Reading a helix-and-strand surface: candidate changes in a nanobody

How does one small protein hold a surface that is greasy in one place and charged in the next? That is the problem here. The target is a putative antibiotic biosynthesis monooxygenase from Parachlamydiaceae. The binder is a nanobody, which reaches it mainly through three loops, CDR1 to CDR3. Every structure and outcome below is computed, not measured, and whether any design really binds is unknown.

Target sequence: MLTVIAKITARQDQVLATKEVLENLVASTLKEEGCRSYELYESIEEKNVFIFHEEWESKELLDRHLASKHIADFVERSHELLAKPVEIDLLKKV
Starting binder, the first parent: DVQLVESGGGLVQAGGSLGLSCAASGTSDDDNFMGWYRQAPGKQREMVATSLSDGRTIYADSAKGRFTISRDNAKNTVYLQMNSLKPEDTAVYYCNYLVLDRGTYLMIYWGQGTQVTVSS

Structure prediction before any mutation:
């Protein structure tokens, strides 16, 4: 089991557009093999910040997700939507 | 500063073969994915094949059995051998490079594209 935290910082004028894109990403990702959990959160304090909390069965299945079309499409659009690149932490439960 | 240079596109008869290559420069030692996408006129860009730096490969269903991706890590070059080509394989083929830069920042880079045209 591999835990992923992804922080997404939208440009101030792109918050609603970013949220829609991220919600669509959830729908696509939940269909993938090895996706045990894929949850999207809005920051209470920073309205342009979103967090994914993800659980994957293995690093190999996470890598397949990262190579997927829907991730490539999202990263391509991120140049226009986000104030900075997506920040990812790969975690193991202690 | 990552740059991708594709080559090998062209015109080929149906049933023929064509090899594509993509050389990457400005890359890091971080784990990465190099692959091929294609976009036919009026269609969305779609994944064709992806090669990970550890040798694993991923193929779209449309490519399995006909296309082979390979990678030379020493040259930072990815190849796509396309066999049994069909007119529906006609598209602009793009190389891409996906990396978790410095272990944290998810970055994607694209090449300029190379045209593949399969005549009936």
């Amino acid at each position: 089991m591999l835990t992923v935290i992804a922080k997404i910082t939208a440009r101030q004028d792109q918050v609603l557009a970013t949220k829609e894109v991220l919600e669509n990403l959830v729908a696509s990702t939940l269909k993938e093999e090895g996706c045990r959990s894929y949850e999207l959160y809005e920051s209470i304090e920073e309205k342009n910040v979103f967090i994914f909390h993800e659980e994957w069965e293995s690093k190999e299945l996470l890598d397949r997700h990262l190579a997927s079309k829907h991730i490539a499409d999202f990263v391509e659009r991120s140049h226009e939507l986000l104030a900075k690149p997506v920040e990812i932490d790969l975690l193991k439960k202690v | 500063d990552v740059q991708l240079v594709e080559s090998g596109g062209g015109l080929v008869q149906a049933g023929g073969s064509l090899g594509l290559s993509c050389a990457a420069s400005g890359t890091s030692d971080d784990d990465n994915f190099m692959g091929w996408y294609r976009q036919a006129p009026g269609k969305q860009r779609e994944m064709v094949a992806t090669s990970l730096s550890d040798g694993r490969t991923i193929y779209a269903d449309s490519a399995k059995g006909r296309f082979t991706i390979s990678r030379d890590n020493a040259k930072n070059t990815v190849y796509l051998q396309m066999n049994s080509l069909k007119p529906e394989d006609t598209a602009v083929y793009y190389c891409n490079y996906l990396v978790l830069d410095r272990g944290t920042y998810l970055m994607i880079y694209w090449g300029q594209g190379t045209q593949v045209t399969v005549s009936s």

Numbering runs sequentially along each chain. On the target, one helix offers Lys59, Glu60, Asp63 and Arg64 beside the greasier Leu66 and Ala67. A second helix offers Ala72 and Val75, and a strand region runs from Pro85 to Leu90. In the starting binder, CDR2 faces the charged helix, while CDR3 lies along the strand and reaches the second helix.

1. True or false: relative to the parent, p.Arg56Asp/p.Thr104Leu/p.Tyr105Arg would favor binding to the target. Prediction: False; it would strongly disfavor binding, and the parent stays. In the parent, Arg56 in CDR2 forms a salt bridge with the target's Asp63. In CDR3, Thr104 pairs backbone to backbone with target Ile88, and Tyr105 packs against Pro85 and Glu87. None of the new side chains settles into a trustworthy position. One likely factor is charge, since Asp56 would bring an acid towards the acidic Asp63.

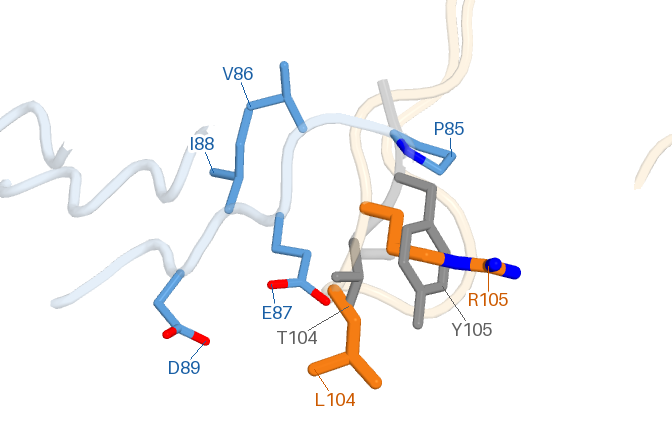
Close-up of p.Thr104Leu and p.Tyr105Arg near target Pro85 to Asp89, with old side chains gray, new ones orange and target residues blue. Dashes in these pictures mark polar contacts in a single prediction; the text follows the consensus of the predictions, so the two can differ.

2. If we introduced p.Ile58Lys/p.Leu106Ile, should we expect the binder to improve? Prediction: No, expect a large decline; the parent is kept. Ile58, in CDR2, packs against the target's Arg64. Leu106, in CDR3, sits against target Val75 and Ile88, and its backbone bonds to that of Val86. With both changes the model gives no dependable contacts at either position. Lysine facing Arg64 sets positive against positive, which plausibly contributes.

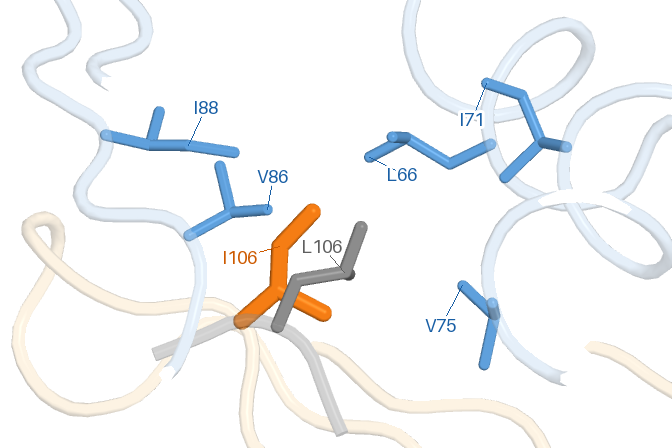
Close-up of p.Leu106Ile with target Leu66, Ile71, Val75, Val86 and Ile88.

3. What would you expect if p.Ser53Pro/p.Arg56Gly were applied to the binder and then tested against the target? Prediction: Expect stronger binding; this candidate becomes the parent. Both changes are in CDR2. Ser53 had no steady contact, whereas Pro53 packs against the target's Asp63. Gly56 gives up the salt bridge that Arg56 made with Asp63. Elsewhere, binder Asp31 in CDR1 gains a salt bridge with target Lys59, which may offset that loss. Leu52 moves from Asp63 to Arg64, Thr104 no longer packs on Glu87, and binder Asp54 now lies uncomfortably near the like-charged Glu60.

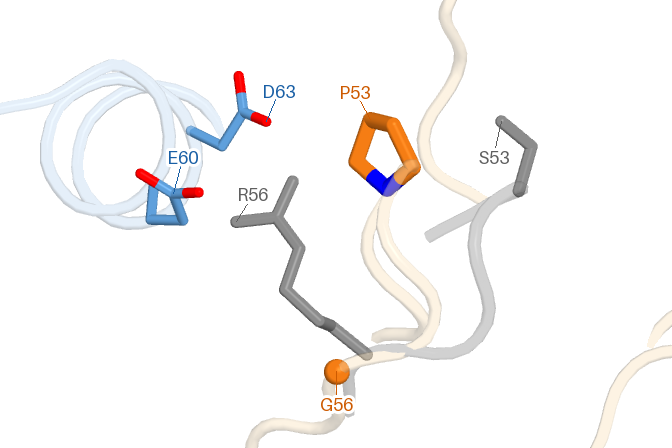
Close-up of p.Ser53Pro and p.Arg56Gly with target Glu60 and Asp63.

4. How would you characterise the impact of p.Leu52Trp/p.Ile108Trp on the bound state? Prediction: The bound state is strongly destabilised, so the parent stands. Leu52, in CDR2, packs on target Arg64, and Ile108, in CDR3, packs on Ala72 and Val75. Neither tryptophan finds a reliable place in the model. Tryptophan is much larger than leucine or isoleucine, so crowding is a reasonable inference, though the pair cannot show which position matters more.

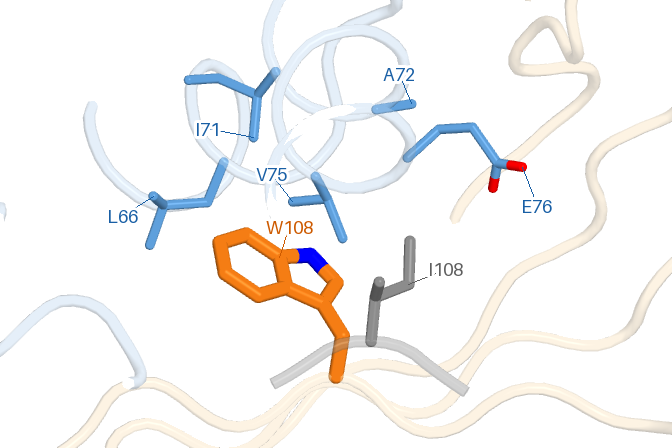
Close-up of p.Ile108Trp with target Leu66, Ile71, Ala72, Val75 and Glu76.

5. True or false: relative to the parent, p.Phe33Leu/p.Leu98Asn/p.Ile108Phe would favor binding to the target. Prediction: False; it would strongly disfavor binding, and the parent remains. In CDR1, Phe33 touches target Asp63, Leu66 and Ala67; Leu33 keeps only Asp63. In CDR3, Leu98 packs on Leu66, but Asn98 merely grazes it, and Phe108 trades Ala72 for Ile71 while keeping Val75. Pro53 also loses Asp63. Polar asparagine is probably a poor partner for greasy Leu66, but three changes share this result.

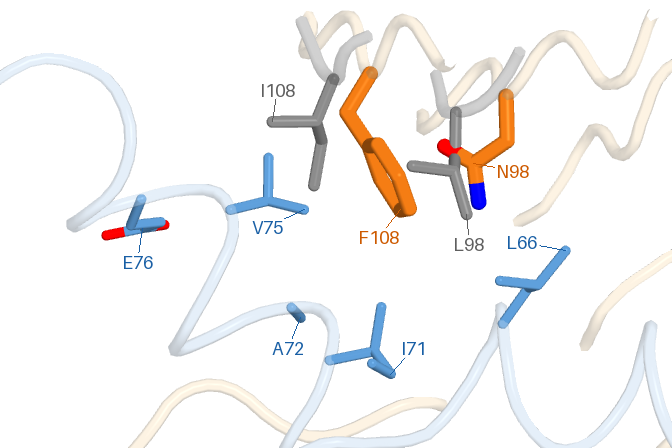
Close-up of p.Leu98Asn and p.Ile108Phe with target Leu66, Ile71, Ala72, Val75 and Glu76.

6. If we introduced p.Thr104Trp/p.Leu106Phe, should we expect the binder to improve? Prediction: No, expect a large decline, with the parent unchanged. Both residues are in CDR3. Thr104 bonds to the backbone of target Ile88 through its own backbone and its side chain. Leu106 packs on Val75 and Ile88 and makes a backbone bond to Val86. Those contacts cannot be relied on once the two aromatic residues are in place. Their added bulk may simply be too much for this stretch.

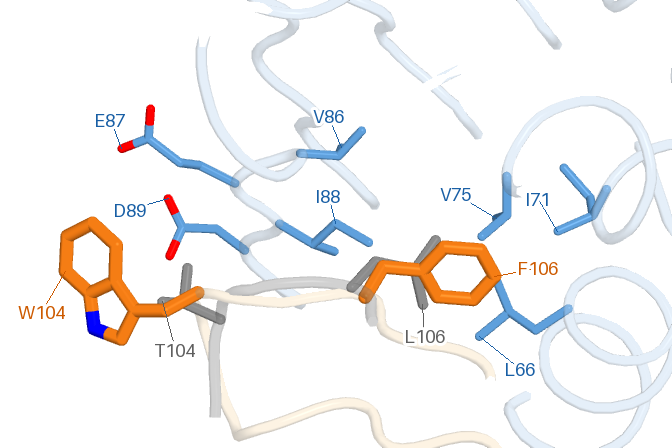
Close-up of p.Thr104Trp and p.Leu106Phe with target Leu66, Ile71, Val75 and Val86 to Asp89.

7. What would you expect if p.Leu100Ile/p.Thr104Gly were applied to the binder and then tested against the target? Prediction: Expect stronger binding; this pair is carried forward as the parent. Position 100, in CDR3, packs on target Ile88 with either side chain. Gly104 keeps the backbone pairing with Ile88 but loses the bond made by the threonine side chain. On paper that is one contact fewer, so the listed contacts do not explain the gain.

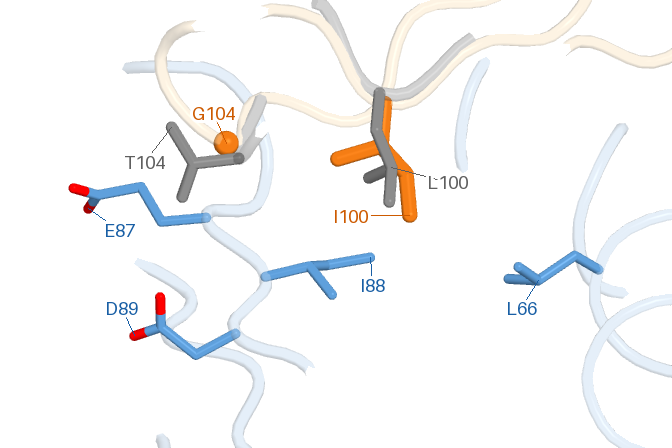
Close-up of p.Leu100Ile and p.Thr104Gly with target Leu66, Glu87, Ile88 and Asp89.

8. How would you characterise the impact of p.Gly104Arg/p.Leu106Phe on the bound state? Prediction: The bound state is destabilised, and the parent is retained. The contacts suggest the opposite. In CDR3, Arg104 adds a salt bridge with the target's Glu87 while keeping the backbone bond to Ile88. Phe106 spreads over Leu66, Ile71, Val75, Val86 and Ile88, where Leu106 packed on Ile88 alone, and the backbone bond to Val86 survives. More contacts need not mean better predicted binding, and nothing listed says why.

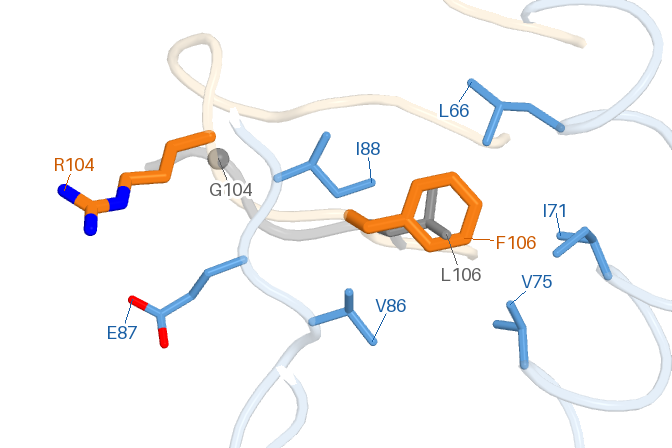
Close-up of p.Gly104Arg and p.Leu106Phe with target Leu66, Ile71, Val75, Val86, Glu87 and Ile88.

9. True or false: relative to the parent, p.Leu52Tyr/p.Ile100Tyr/p.Ile108Val would favor binding to the target. Prediction: False; it would strongly disfavor binding, and the parent holds. Leu52 in CDR2 packs on target Arg64; in CDR3, Ile100 packs on Ile88 and Ile108 on Val75. The model cannot place any of the three replacements with confidence. Two bulky, partly polar tyrosines replacing compact greasy residues may be the trouble, but the changes are not separated here.

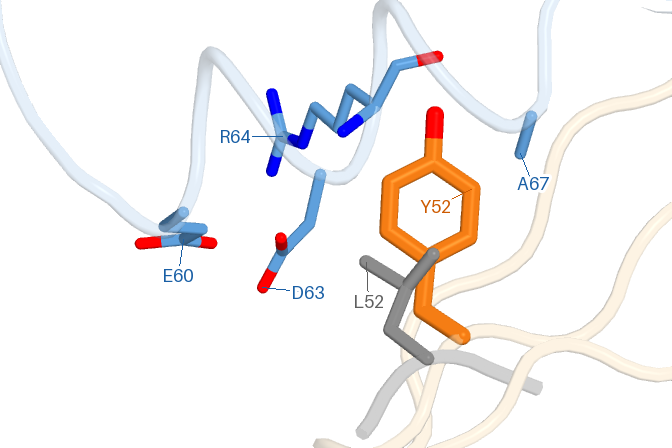
Close-up of p.Leu52Tyr with target Glu60, Asp63, Arg64 and Ala67.

10. If we introduced p.Leu52Tyr/p.Thr57Ala, should we expect the binder to improve? Prediction: No, expect a decline; the parent is not replaced. Both positions are in CDR2. Tyr52 keeps the packing on target Arg64 and adds Ala67. Thr57 made only a glancing contact with Arg64, and Ala57 makes none that lasts. So little is lost that the contacts leave the decline unexplained.

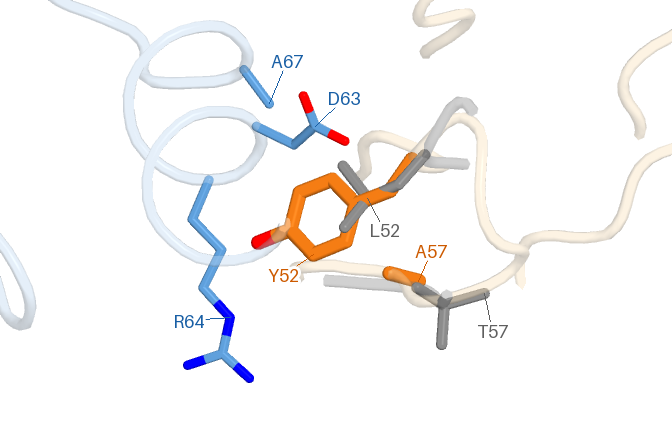
Close-up of p.Leu52Tyr and p.Thr57Ala with target Asp63, Arg64 and Ala67.

11. What would you expect if p.Leu52Asp/p.Leu106Val were applied to the binder and then tested against the target? Prediction: Expect much weaker binding, and no change of parent. In CDR2, Leu52 packs on target Arg64, but Asp52 lies against Asp63 instead. Acid beside acid is likely unfavorable. In CDR3, Val106 keeps the backbone bond to Val86 and packs on Val86 and Ile88, but nearby Ile100 loses Ile88. New contacts from Met47 and Thr50 do not rescue the prediction.

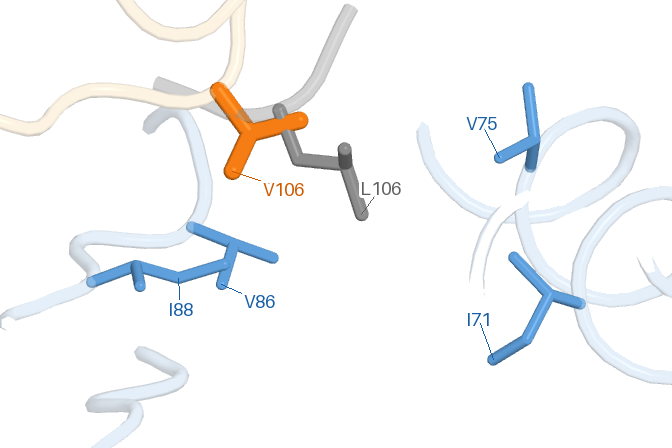
Close-up of p.Leu106Val with target Ile71, Val75, Val86 and Ile88.

12. How would you characterise the impact of p.Gly104Ala/p.Leu106Val on the bound state? Prediction: The bound state is destabilised; the parent carries on. Both changes are in CDR3, and both backbone bonds survive, from position 104 to target Ile88 and from 106 to Val86. Val106 still packs on Ile88 and adds Val86. The contacts therefore do not account for the decline, and neither change can be singled out.

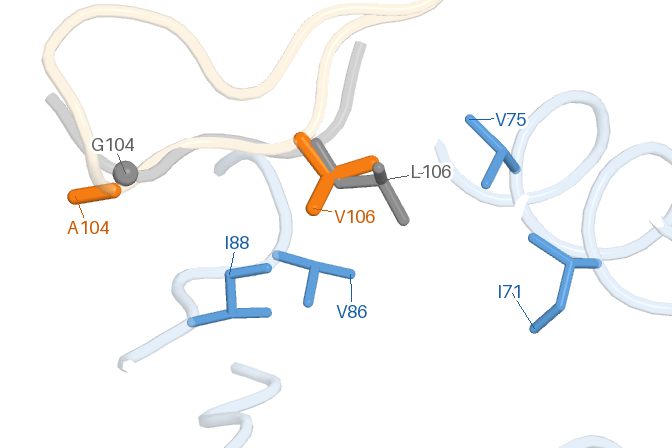
Close-up of p.Gly104Ala and p.Leu106Val with target Ile71, Val75, Val86 and Ile88.

13. True or false: relative to the parent, p.Ile100Met/p.Gly104Asn would favor binding to the target. Prediction: False; it would disfavor binding, leaving the parent in place. In CDR3, Met100 still packs on target Ile88 and extends to Leu90, while Asn104 preserves the backbone bond to Ile88. Again, the visible contacts are kept or extended, and they offer no reason for the result.

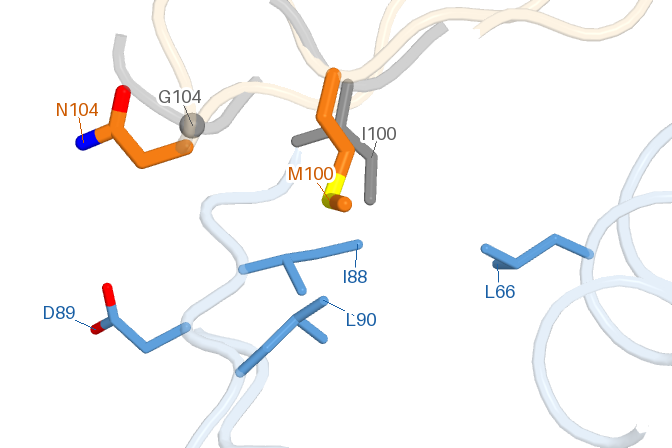
Close-up of p.Ile100Met and p.Gly104Asn with target Leu66, Ile88, Asp89 and Leu90.

14. If we introduced p.Asp54Asn/p.Ile100Thr/p.Tyr105Phe, should we expect the binder to improve? Prediction: No, expect a decline, and the parent is unchanged. In CDR2, Asn54 removes a negative charge that sat near the target's Glu60. In CDR3, Phe105 packs on Pro85 and Glu87 just as Tyr105 did. Thr100, however, has no steady contact where Ile100 packed on Ile88. Swapping a greasy side chain for a smaller, more polar one probably costs something here.

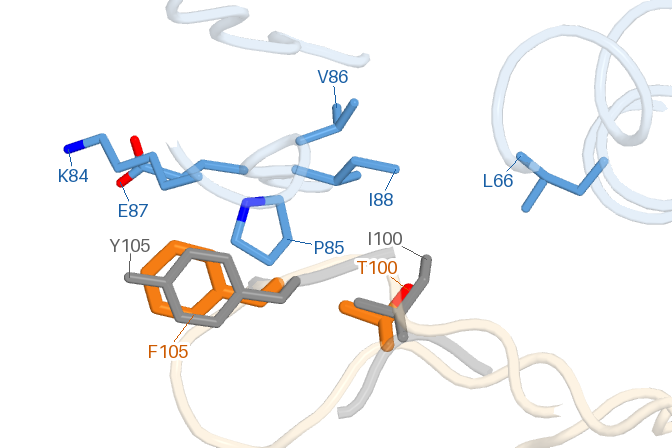
Close-up of p.Ile100Thr and p.Tyr105Phe with target Leu66 and Lys84 to Ile88.

15. What would you expect if p.Leu106Asn/p.Ile108Val were applied to the binder and then tested against the target? Prediction: Expect much weaker binding; the parent survives. Leu106 in CDR3 packs on target Ile88 and bonds through its backbone to Val86, while Ile108 packs on Val75. Neither new residue has a position worth trusting. Polar Asn106 is likely a poor match for these greasy neighbors, though Val108 may share the blame.

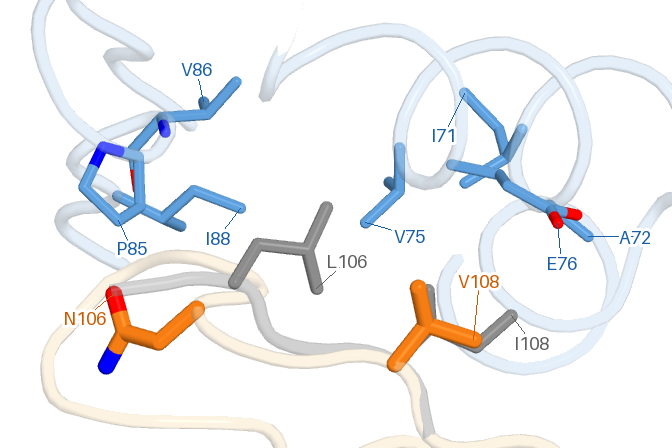
The p.Leu106Asn and p.Ile108Val variant laid onto the parent's pose, with target Ile71, Ala72, Val75, Glu76, Pro85, Val86 and Ile88.

16. How would you characterise the impact of p.Asp54Ser/p.Ile108Arg on the bound state? Prediction: The bound state is stabilised, and this candidate becomes the parent. In CDR2, Asp54 sat near the like-charged Glu60 of the target; Ser54 only brushes Glu60 and Asp63, so relief of repulsion may help. In CDR3, Arg108 keeps the packing on Val75, adds Ala72 and bonds through its side chain to the backbone of Ala72. Leu52 also regains Asp63. The two changes are not tested apart.

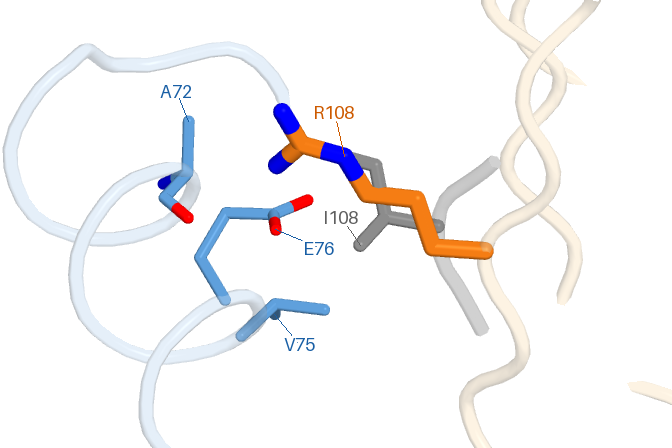
Close-up of p.Ile108Arg with target Ala72, Val75 and Glu76.

17. True or false: relative to the parent, p.Phe33Asn/p.Ile58Val would favor binding to the target. Prediction: False; binding would be about unaffected, and the parent is kept. In CDR1, Phe33 packs on target Asp63, Leu66 and Ala67. Asn33 gives that up for a side-chain bond to the backbone of Asp63. In CDR2, Val58 packs on Arg64 as Ile58 did. Thr50 gains Ala67 and Ile100 gains Leu90, while binder Asp31 now sits near like-charged Asp63. Gains and losses may roughly cancel.

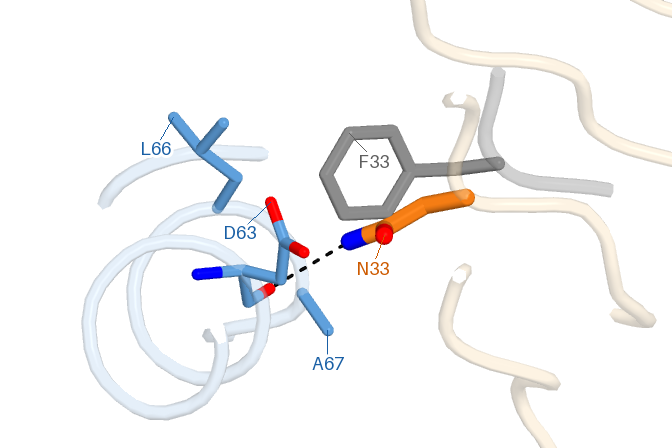
Close-up of p.Phe33Asn with target Asp63, Leu66 and Ala67.

18. If we introduced p.Thr57Ile/p.Ile58Pro/p.Leu106Val, should we expect the binder to improve? Prediction: No, expect a large decline, so the parent stays. In CDR2, Ile57 makes no steady contact, and Pro58 only skims the target's Arg64, where Ile58 packed firmly. In CDR3, Val106 keeps both the backbone bond to Val86 and the packing on Ile88. The weakened grip on Arg64 may matter, even though Tyr37, Thr50 and Arg108 pick up new contacts.

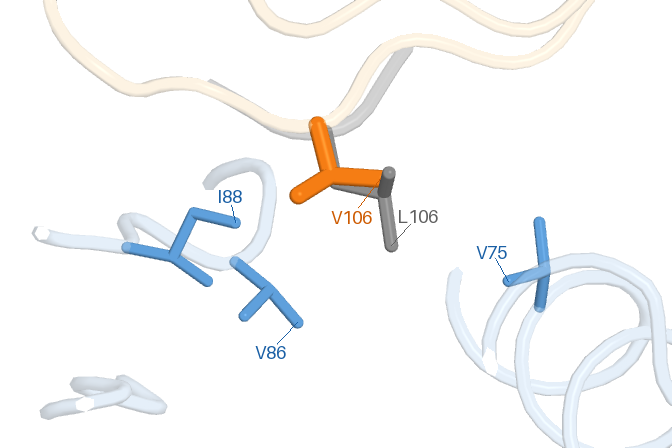
Close-up of p.Leu106Val with target Val75, Val86 and Ile88.

19. What would you expect if p.Ser28Thr/p.Phe33Asn/p.Gly103Arg were applied to the binder and then tested against the target? Prediction: Expect stronger binding; this candidate replaces the parent. In CDR1, Asn33 exchanges packing on target Asp63, Leu66 and Ala67 for a side-chain bond to the backbone of Asp63. Ile100 reaches Leu90, and binder Asp31 comes near Asp63. Neither Thr28 in CDR1 nor Arg103 in CDR3 makes a steady contact, so the contacts do not show where the gain comes from.

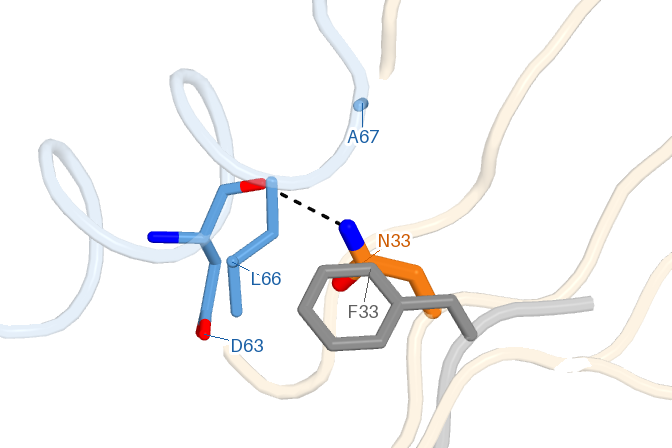
Close-up of p.Phe33Asn with target Asp63, Leu66 and Ala67.

That last candidate is the overall best, with predicted binding far better than the starting design's.

Best design: DVQLVESGGGLVQAGGSLGLSCAASGTTDDDNNMGWYRQAPGKQREMVATSLPSGGTIYADSAKGRFTISRDNAKNTVYLQMNSLKPEDTAVYYCNYLVIDRRGYLMRYWGQGTQVTVSS

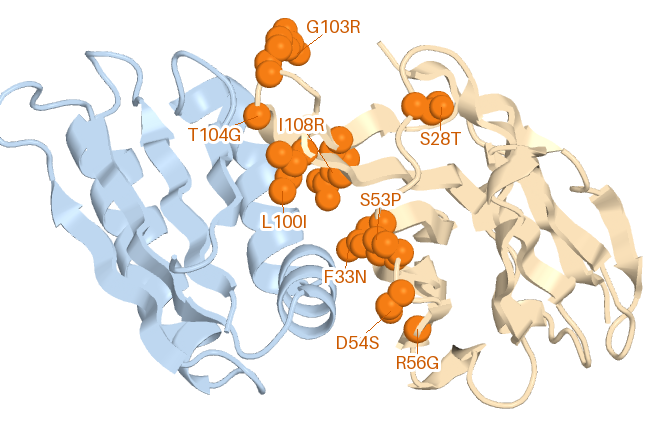
The whole final complex, target pale blue and binder pale orange, with side chains that differ from the start as orange spheres.

So what does this target want from a binder? Against the charged helix, the predictions favor Asp31 near Lys59, Leu52 along Asp63 and Arg64, and a greasy residue at 58 beside Arg64. Isoleucine serves there, and valine appears tolerated; lysine and proline came only in candidates that fell far. Tryptophan, tyrosine and aspartate at 52 all came with declines. Pro53 with Gly56, and later Ser54, arrived in improved candidates, and avoiding an acid at 54 near Glu60 seems sensible. Asn33 is acceptable, but its own benefit is unproven.

Along the strand, the predictions favor Leu98 on Leu66, Ile100 on Ile88 and Leu90, Gly104 and Leu106 with their backbone bonds, and Tyr105 against Pro85 and Glu87. Every replacement tried for Ile100, Gly104 or Leu106 in the improved parents came with a decline, even when contacts looked richer. Met107, on Pro85, was never varied. At the second helix, Arg108 is favored over the tryptophan, phenylalanine and valine tried there, although it arrived together with Ser54.

What to avoid, then, is like charge against the helix, polar side chains on the greasy patches, and extra bulk added only to collect contacts. Most changes were tested in company, so these remain leanings of the predictions, not proven rules.